# Designing a minibinder for an ArsR regulatory protein

The target is an ArsR regulatory protein from Bacillota.

Target sequence: MIIINNKDINKLSELFQLLAEKNRLKILFALEAEPLSVTEITKVTELSQPLVSFHLKALNEAGLIEKFRKSSFVFNKLSDKNLLFLIKSFINFSDGEFEKKENKSDSTFPFPPFCPPWK

Starting binder: SKEEERQKRLILWAAARLFFIGFLLNDGKPKKARKVAKRMLKKLEKEDPQLAEIAKLIFENMMENYENQ

Predicted structure:
Amino acid sequence: MIIINNKDINKLSELFQLLAEKNRLKILFALEAEPLSVTEITKVTELSQPLVSFHLKALNEAGLIEKFRKSSFVFNKLSDKNLLFLIKSFINFSDGEFEKKENKSDSTFPFPPFCPPWK
Amino acid sequence: SKEEERQKRLILWAAARLFFIGFLLNDGKPKKARKVAKRMLKKLEKEDPQLAEIAKLIFENMMENYENQ
Repeated sequence: MIIINNKDINKLSELFQLLAEKNRLKILFALEAEPLSVTEITKVTELSQPLVSFHLKALNEAGLIEKFRKSSFVFNKLSDKNLLFLIKSFINFSDGEFEKKENKSDSTFPFPPFCPPWK
Repeated sequence: SKEEERQKRLILWAAARLFFIGFLLNDGKPKKARKVAKRMLKKLEKEDPQLAEIAKLIFENMMENYENQ
């Protein structure tokens, strides 16, 4: 018997859709090693500051990042670094582990392990 | 155990497919998203019908969210 409530389904659906944005992923991976300010994120990701700020707001509202102040600067950090480990697992997962398609249907999983669509 | 590791890998595989479906929806490609989901669910039904039901519910909710935006 499957015990799943609609709140859990909504959370997972929103999470997948939130994470499925290439600029948002660039920002998340920029935060892997250490917390960064908006200016540092724009430099690392090469995204405009308005775009970075927009995505940081969305990530913060979803609870995926946190902000903190140090001196006169605001820094952003991952709420849980396990998020990136999970995302890396999704990206690197091989379709062939569970069944190799003899018809080589690459239309069912377009991400090779090392070529996400934002590269 | 080997069964637990296989189950974990199947769950990760399903999550990766849903993640990709999210990209297709955010890219405005709902027909492709449905095709990917159909193939994903067909495979999951063979491997783990309980997981297939969960993935189906998540996919249907993702489509509803897309259609209501």

Every structure and binding effect described here is computed, and none is measured.

## The two ends of the binder

The first mutant is Y66L, near the end of binder helix 3, where the tyrosine only grazes the target's Q17. Predicted binding is stronger, and this becomes the incumbent. Leucine brushes Q17 just as lightly, so the contacts do not explain the gain.

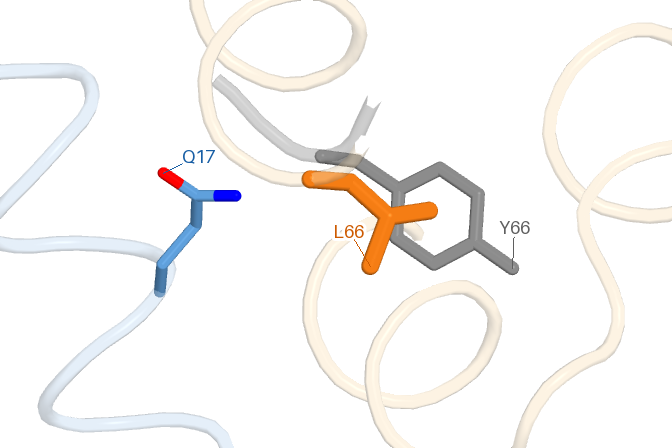
Y66L beside target Q17, with the old side chain in gray, the new one in orange and target residues in blue. Only one of the repeated predictions is pictured each time, with dashes for its possible hydrogen bonds; the text goes by what most predictions agree on, which may be fewer bonds.

R6L replaces an arginine early in helix 1 that lightly touches the target's F98. The mutant ranks about the same, so R6 stays. Leucine makes no lasting target contact, suggesting that the original touch contributes little.

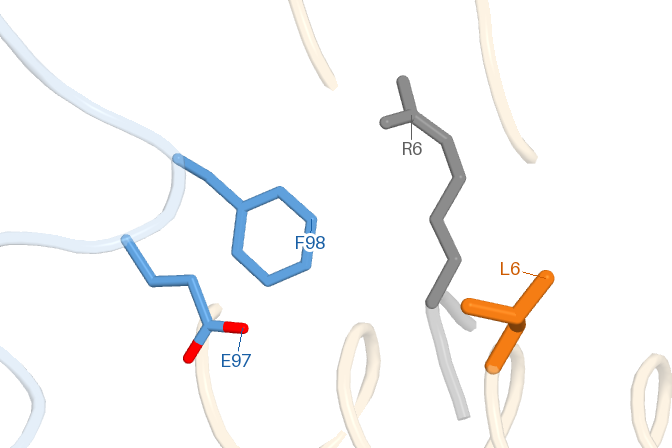
R6L with target E97 and F98.

## Helix 1 and its neighbors

F23M and M62R come together. The binder's F23 lies against target A20, E21, L25, P110 and F111, while its M62 rests on S13, F16 and Q17 and makes a backbone hydrogen bond to Q17. The pair ranks far worse. No reliable binding arrangement emerges, and either substitution could be responsible.

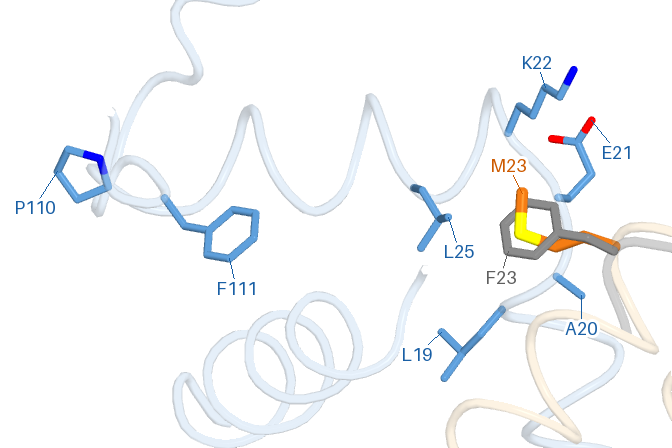
F23M with target L19 through K22, L25, P110 and F111.

F20S removes a binder ring that leans on T108, F109 and P110 in the target's tail. Predicted binding is essentially unchanged, and the incumbent stands. Serine has no regular partner, but binder R6 gains a salt bridge to target E99, and binder W13 and R17 hydrogen-bond to the target backbone. These may offset the lost packing.

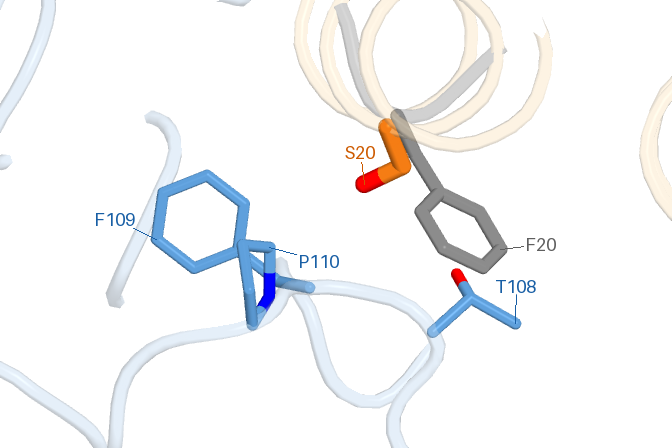
F20S with target T108, F109 and P110.

Next is F23M alone, taking the binder's ring away from target A20, E21, L25, P110 and F111. Predicted binding is far weaker. Again the complex cannot be placed with confidence, so this substitution is enough to account for the earlier double mutant. A flexible methionine probably cannot replace the broad, rigid face of an aromatic ring.

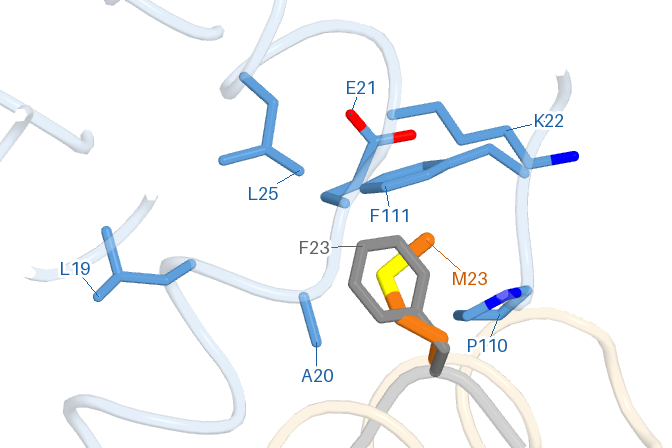
F23M with target L19 through K22, L25, P110 and F111.

A16G strips the methyl group from a binder alanine that sits against target F90. The ranking holds level, and alanine is retained. Glycine only skims target F90 and S94, while binder F19 picks up target A20. The methyl seems dispensable.

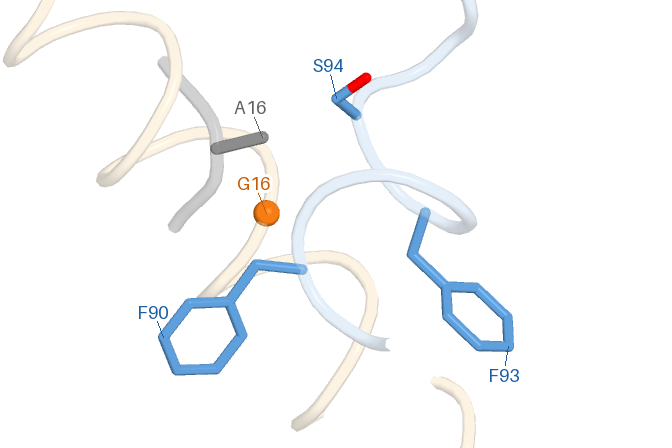
A16G with target F90, F93 and S94.

## Hydrophobic contacts on helices 3 and 1

In helix 3, I54L alters a binder residue that touches I2 and I4 at the target's N-terminus. It is predicted to destabilize the complex. Leucine keeps target I4 but trades I2 for I9. The two side chains are equally large, so the position of the branch probably matters.

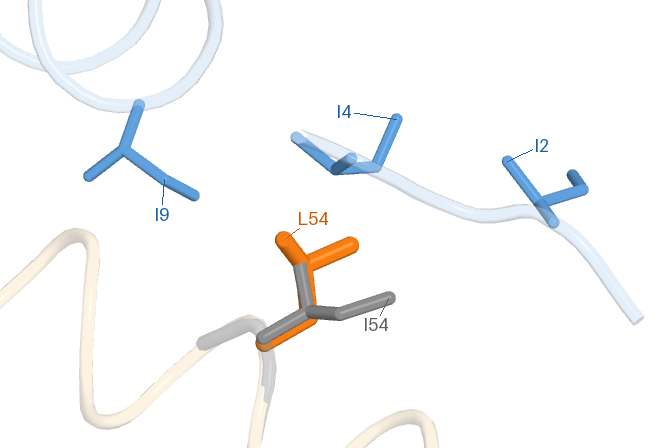
I54L with target I2, I4 and I9.

F19Y adds a hydroxyl to a binder ring nestled among target F16, L19, F90 and F109. This mutant ranks worse. Tyrosine hydrogen-bonds to the backbone of target L19 and reaches A20, but loses F109. One new hydrogen bond may not repay the cost of burying a polar group in such oily surroundings.

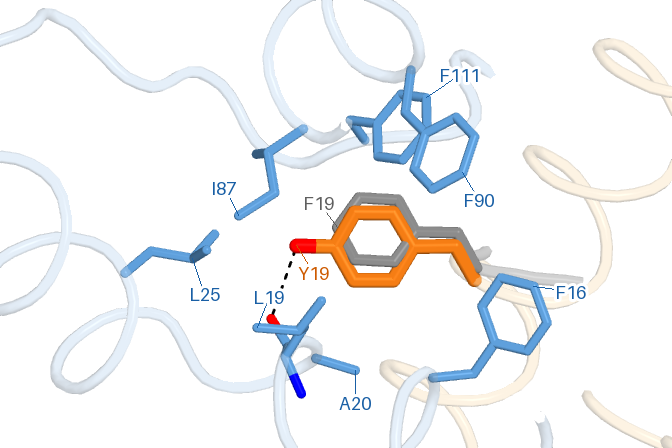
F19Y with target F16, L19, A20, L25, I87, F90 and F111.

A15M lengthens a binder side chain that meets target F16 and F90. Predicted binding is weaker. Methionine touches the same two rings and finds no new partner, suggesting that alanine already fills the available space.

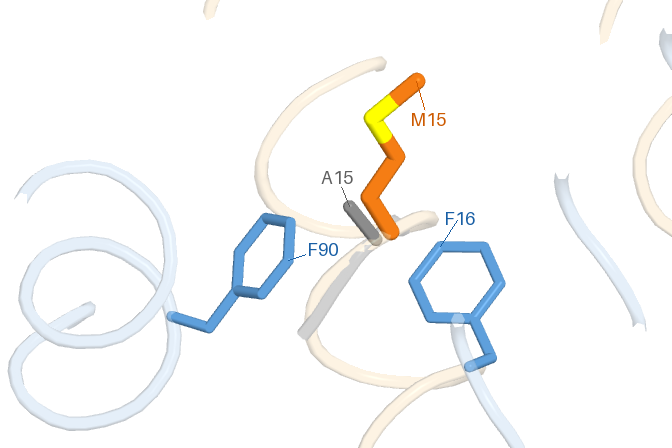
A15M with target F16 and F90.

## Along helices 1 and 3

F20N puts a small amide in place of the binder ring that contacts target T108, F109 and P110. The substitution is predicted to stabilize the complex and is carried forward. Asparagine has no persistent target contact, but binder R9 and W13 gain hydrogen bonds to the backbone of target F98 and G96. Removing the ring may let that loop settle against helix 1, though the contacts do not show why asparagine outdoes serine.

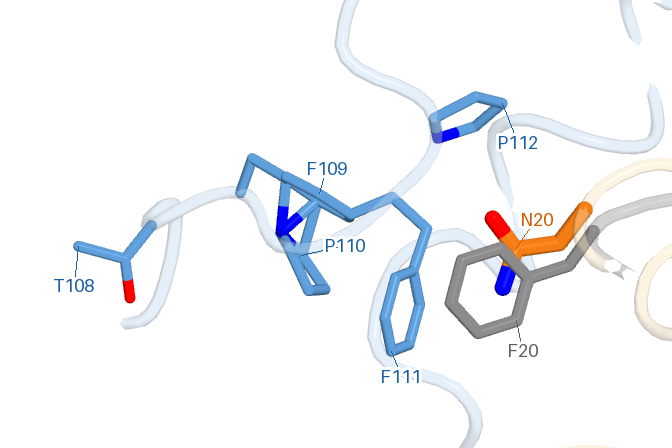
F20N with target T108 through P112.

R17V is paired with L66Y. Binder R17 hydrogen-bonds to the backbone of target F93, and binder L66 makes glancing contact with target Q17. The mutant ranks below the incumbent. Valine loses the hydrogen bond, tyrosine still just grazes Q17, and binder R9 exchanges target F98 and K100 for a salt bridge to E97. Because L66Y undoes an earlier gain, the loss cannot be pinned on valine.

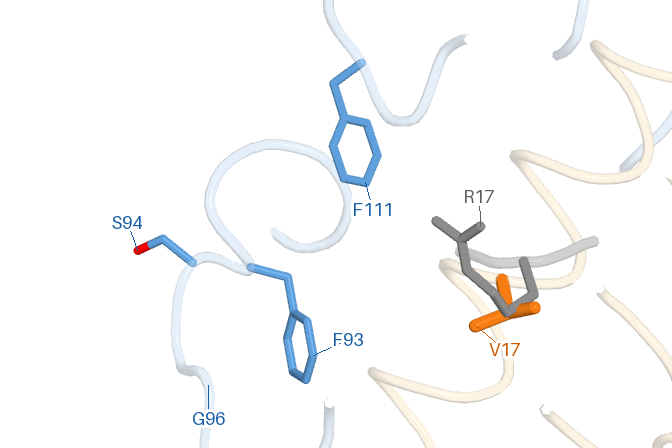
R17V with target F93, S94, G96 and F111.

F23W arrives with N61Q. Binder F23 now contacts target A20, E21 and L25, while binder N61 hydrogen-bonds to target N10 and touches S13. Predicted binding is stronger, making this the new incumbent. Tryptophan keeps the old partners, adds target L19 and K22, and hydrogen-bonds to the L19 backbone. Glutamine rests against N10 and S13 without the former hydrogen bond. The larger ring and its NH donor offer a plausible explanation, but neither substitution is tested alone.

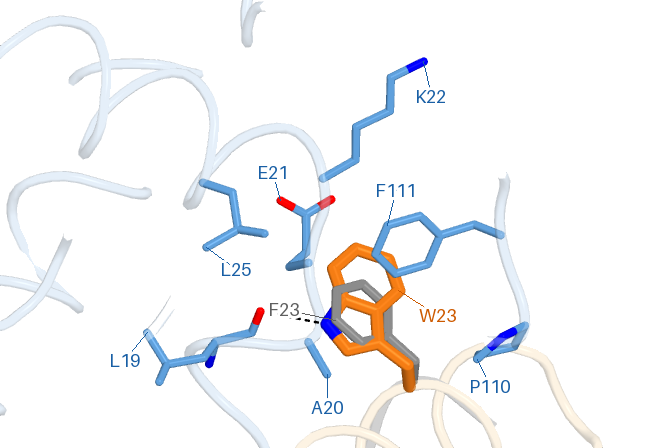
F23W with target L19 through K22, L25, P110 and F111.

I11T and N65H change a binder isoleucine that brushes target I2 and an asparagine that hydrogen-bonds to target S13 and Q17. Together they rank far worse. The prediction yields no dependable arrangement to inspect. Histidine might disrupt the hydrogen bonds, or threonine, a poorer helix former, might unsettle helix 1.

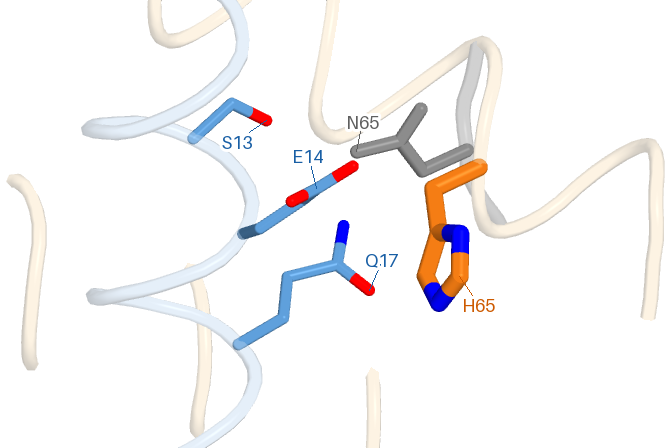
N65H with target S13, E14 and Q17.

## Helix 2

K43R swaps positive side chains where the binder leans on target F98. Predicted binding hardly moves, and lysine stays. Arginine touches the same ring, so either long side chain appears to serve.

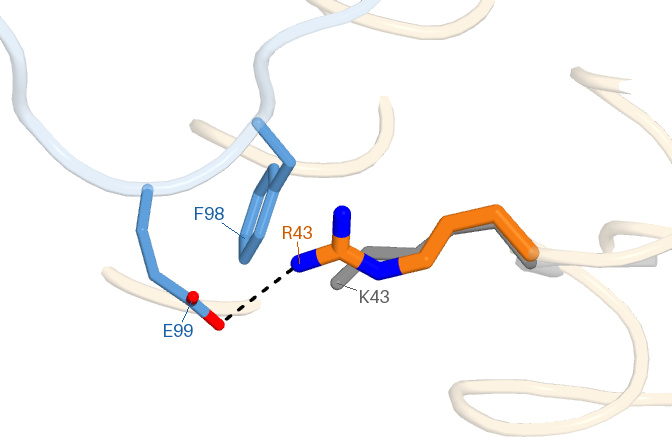
K43R with target F98 and E99.

R39K makes the opposite swap at a binder position with no consistent target contact. It ranks on a par with the incumbent and is not adopted. Lysine also stays clear of the target, which fits the neutral result.

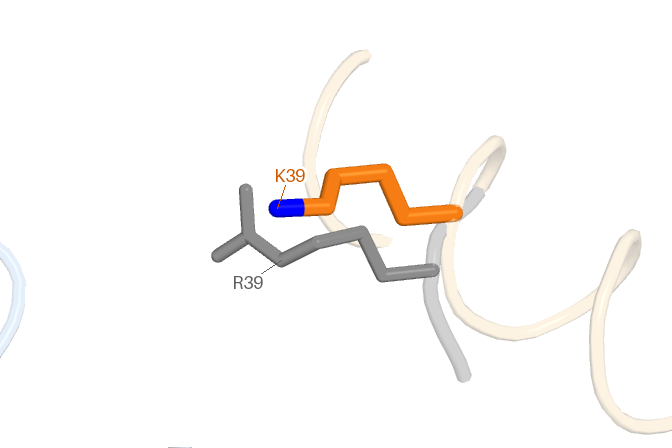
R39K, with no target residue near enough to be drawn.

## The target-facing side of helix 1

A16V enlarges the binder alanine, which now sits against target F90 and F93. The mutant ranks worse. Valine touches the same rings, but binder W13 loses its packing and hydrogen bond with target G96. Since glycine is tolerated here, extra bulk is the likely problem.

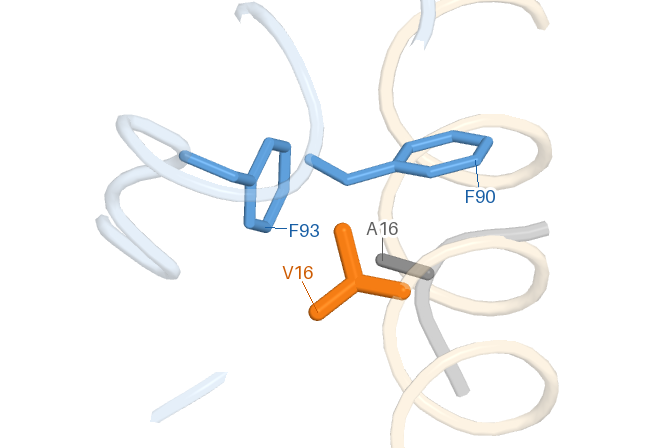
A16V with target F90 and F93.

L10F is combined with W23F. Binder L10 contacts target F98, and binder W23 spans target L19 through K22 and L25, with a hydrogen bond to the L19 backbone. Predicted binding is much weaker. Binder F10 still meets target F98, while F23 gives up L19, K22 and the hydrogen bond and reaches P110 and F111. Binder R6 and W13 also lose contacts with the target loop around F98. This fits a preference for tryptophan, although L10F may contribute too.

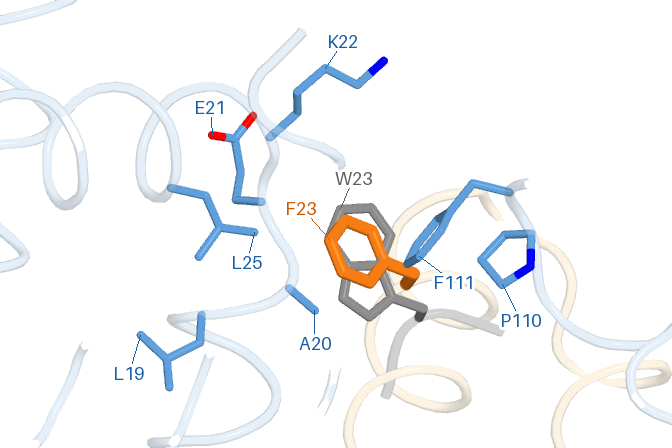
W23F with target L19 through K22, L25, P110 and F111.

N20L makes binder position 20 hydrophobic again, replacing an asparagine that has no regular target partner. It is predicted to destabilize the complex greatly. Leucine contacts target S94 and F98, and the binder shifts on the target. Binder R6 loses target F98 and E99, and W13 loses its hydrogen bond to G96. The new packing seems to compete with a better arrangement of that loop.

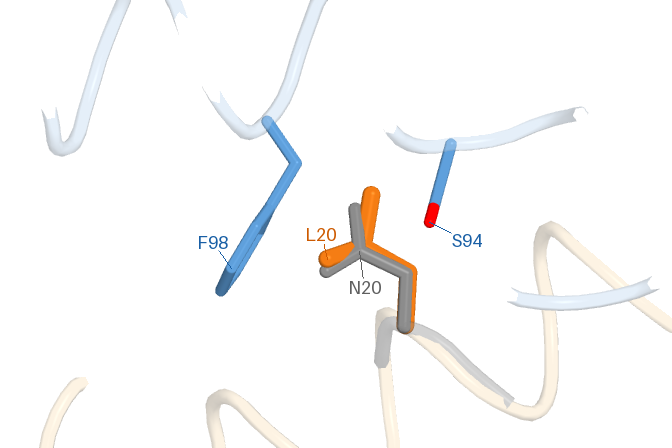
N20L with target S94 and F98, the old binder overlaid on the new pose.

## What this target wants

The best design overall carries F20N, F23W, N61Q and Y66L. It ranks far better than the start, and its interface is predicted with confidence.

Final binder: SKEEERQKRLILWAAARLFNIGWLLNDGKPKKARKVAKRMLKKLEKEDPQLAEIAKLIFEQMMENLENQ

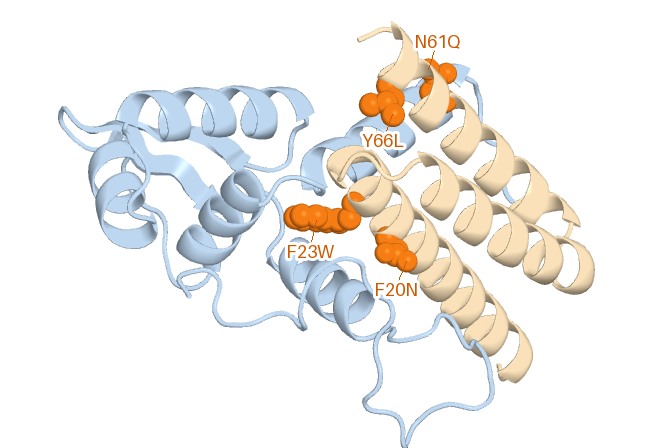
The final complex, with the target in pale blue, the binder in pale orange and side chains that differ from the start as orange spheres.

The predictions favor an aromatic core on binder helix 1. Position 19 suits phenylalanine, without a hydroxyl, among target F16, L19, I87, F90 and I91. Position 23 wants a large ring beside target L19 through K22 and L25. The best design has tryptophan there, while methionine ranks far below phenylalanine. Binder positions 15 and 16, facing target F90, favor small side chains such as alanine.

Binder position 20 does best with asparagine, and leucine is one to avoid. The better arrangement lets binder W13 and R17 hydrogen-bond to the backbone of target G96 and F93, while binder R6, R9, L10, W13 and K43 gather around target F98.

On helix 3, the predictions prefer isoleucine to leucine at 54, next to target I4, and leucine to tyrosine at 66. Binder I58 and M62 cover target F16, and the amides of binder Q61 and N65 meet target N10, S13 and Q17. These four are sensible to keep, though none is changed in isolation. Lysine and arginine look interchangeable at binder positions 39 and 43. Throughout, an added contact or hydrogen bond is no guarantee of stronger predicted binding, especially if it crowds the core or disturbs contacts nearby.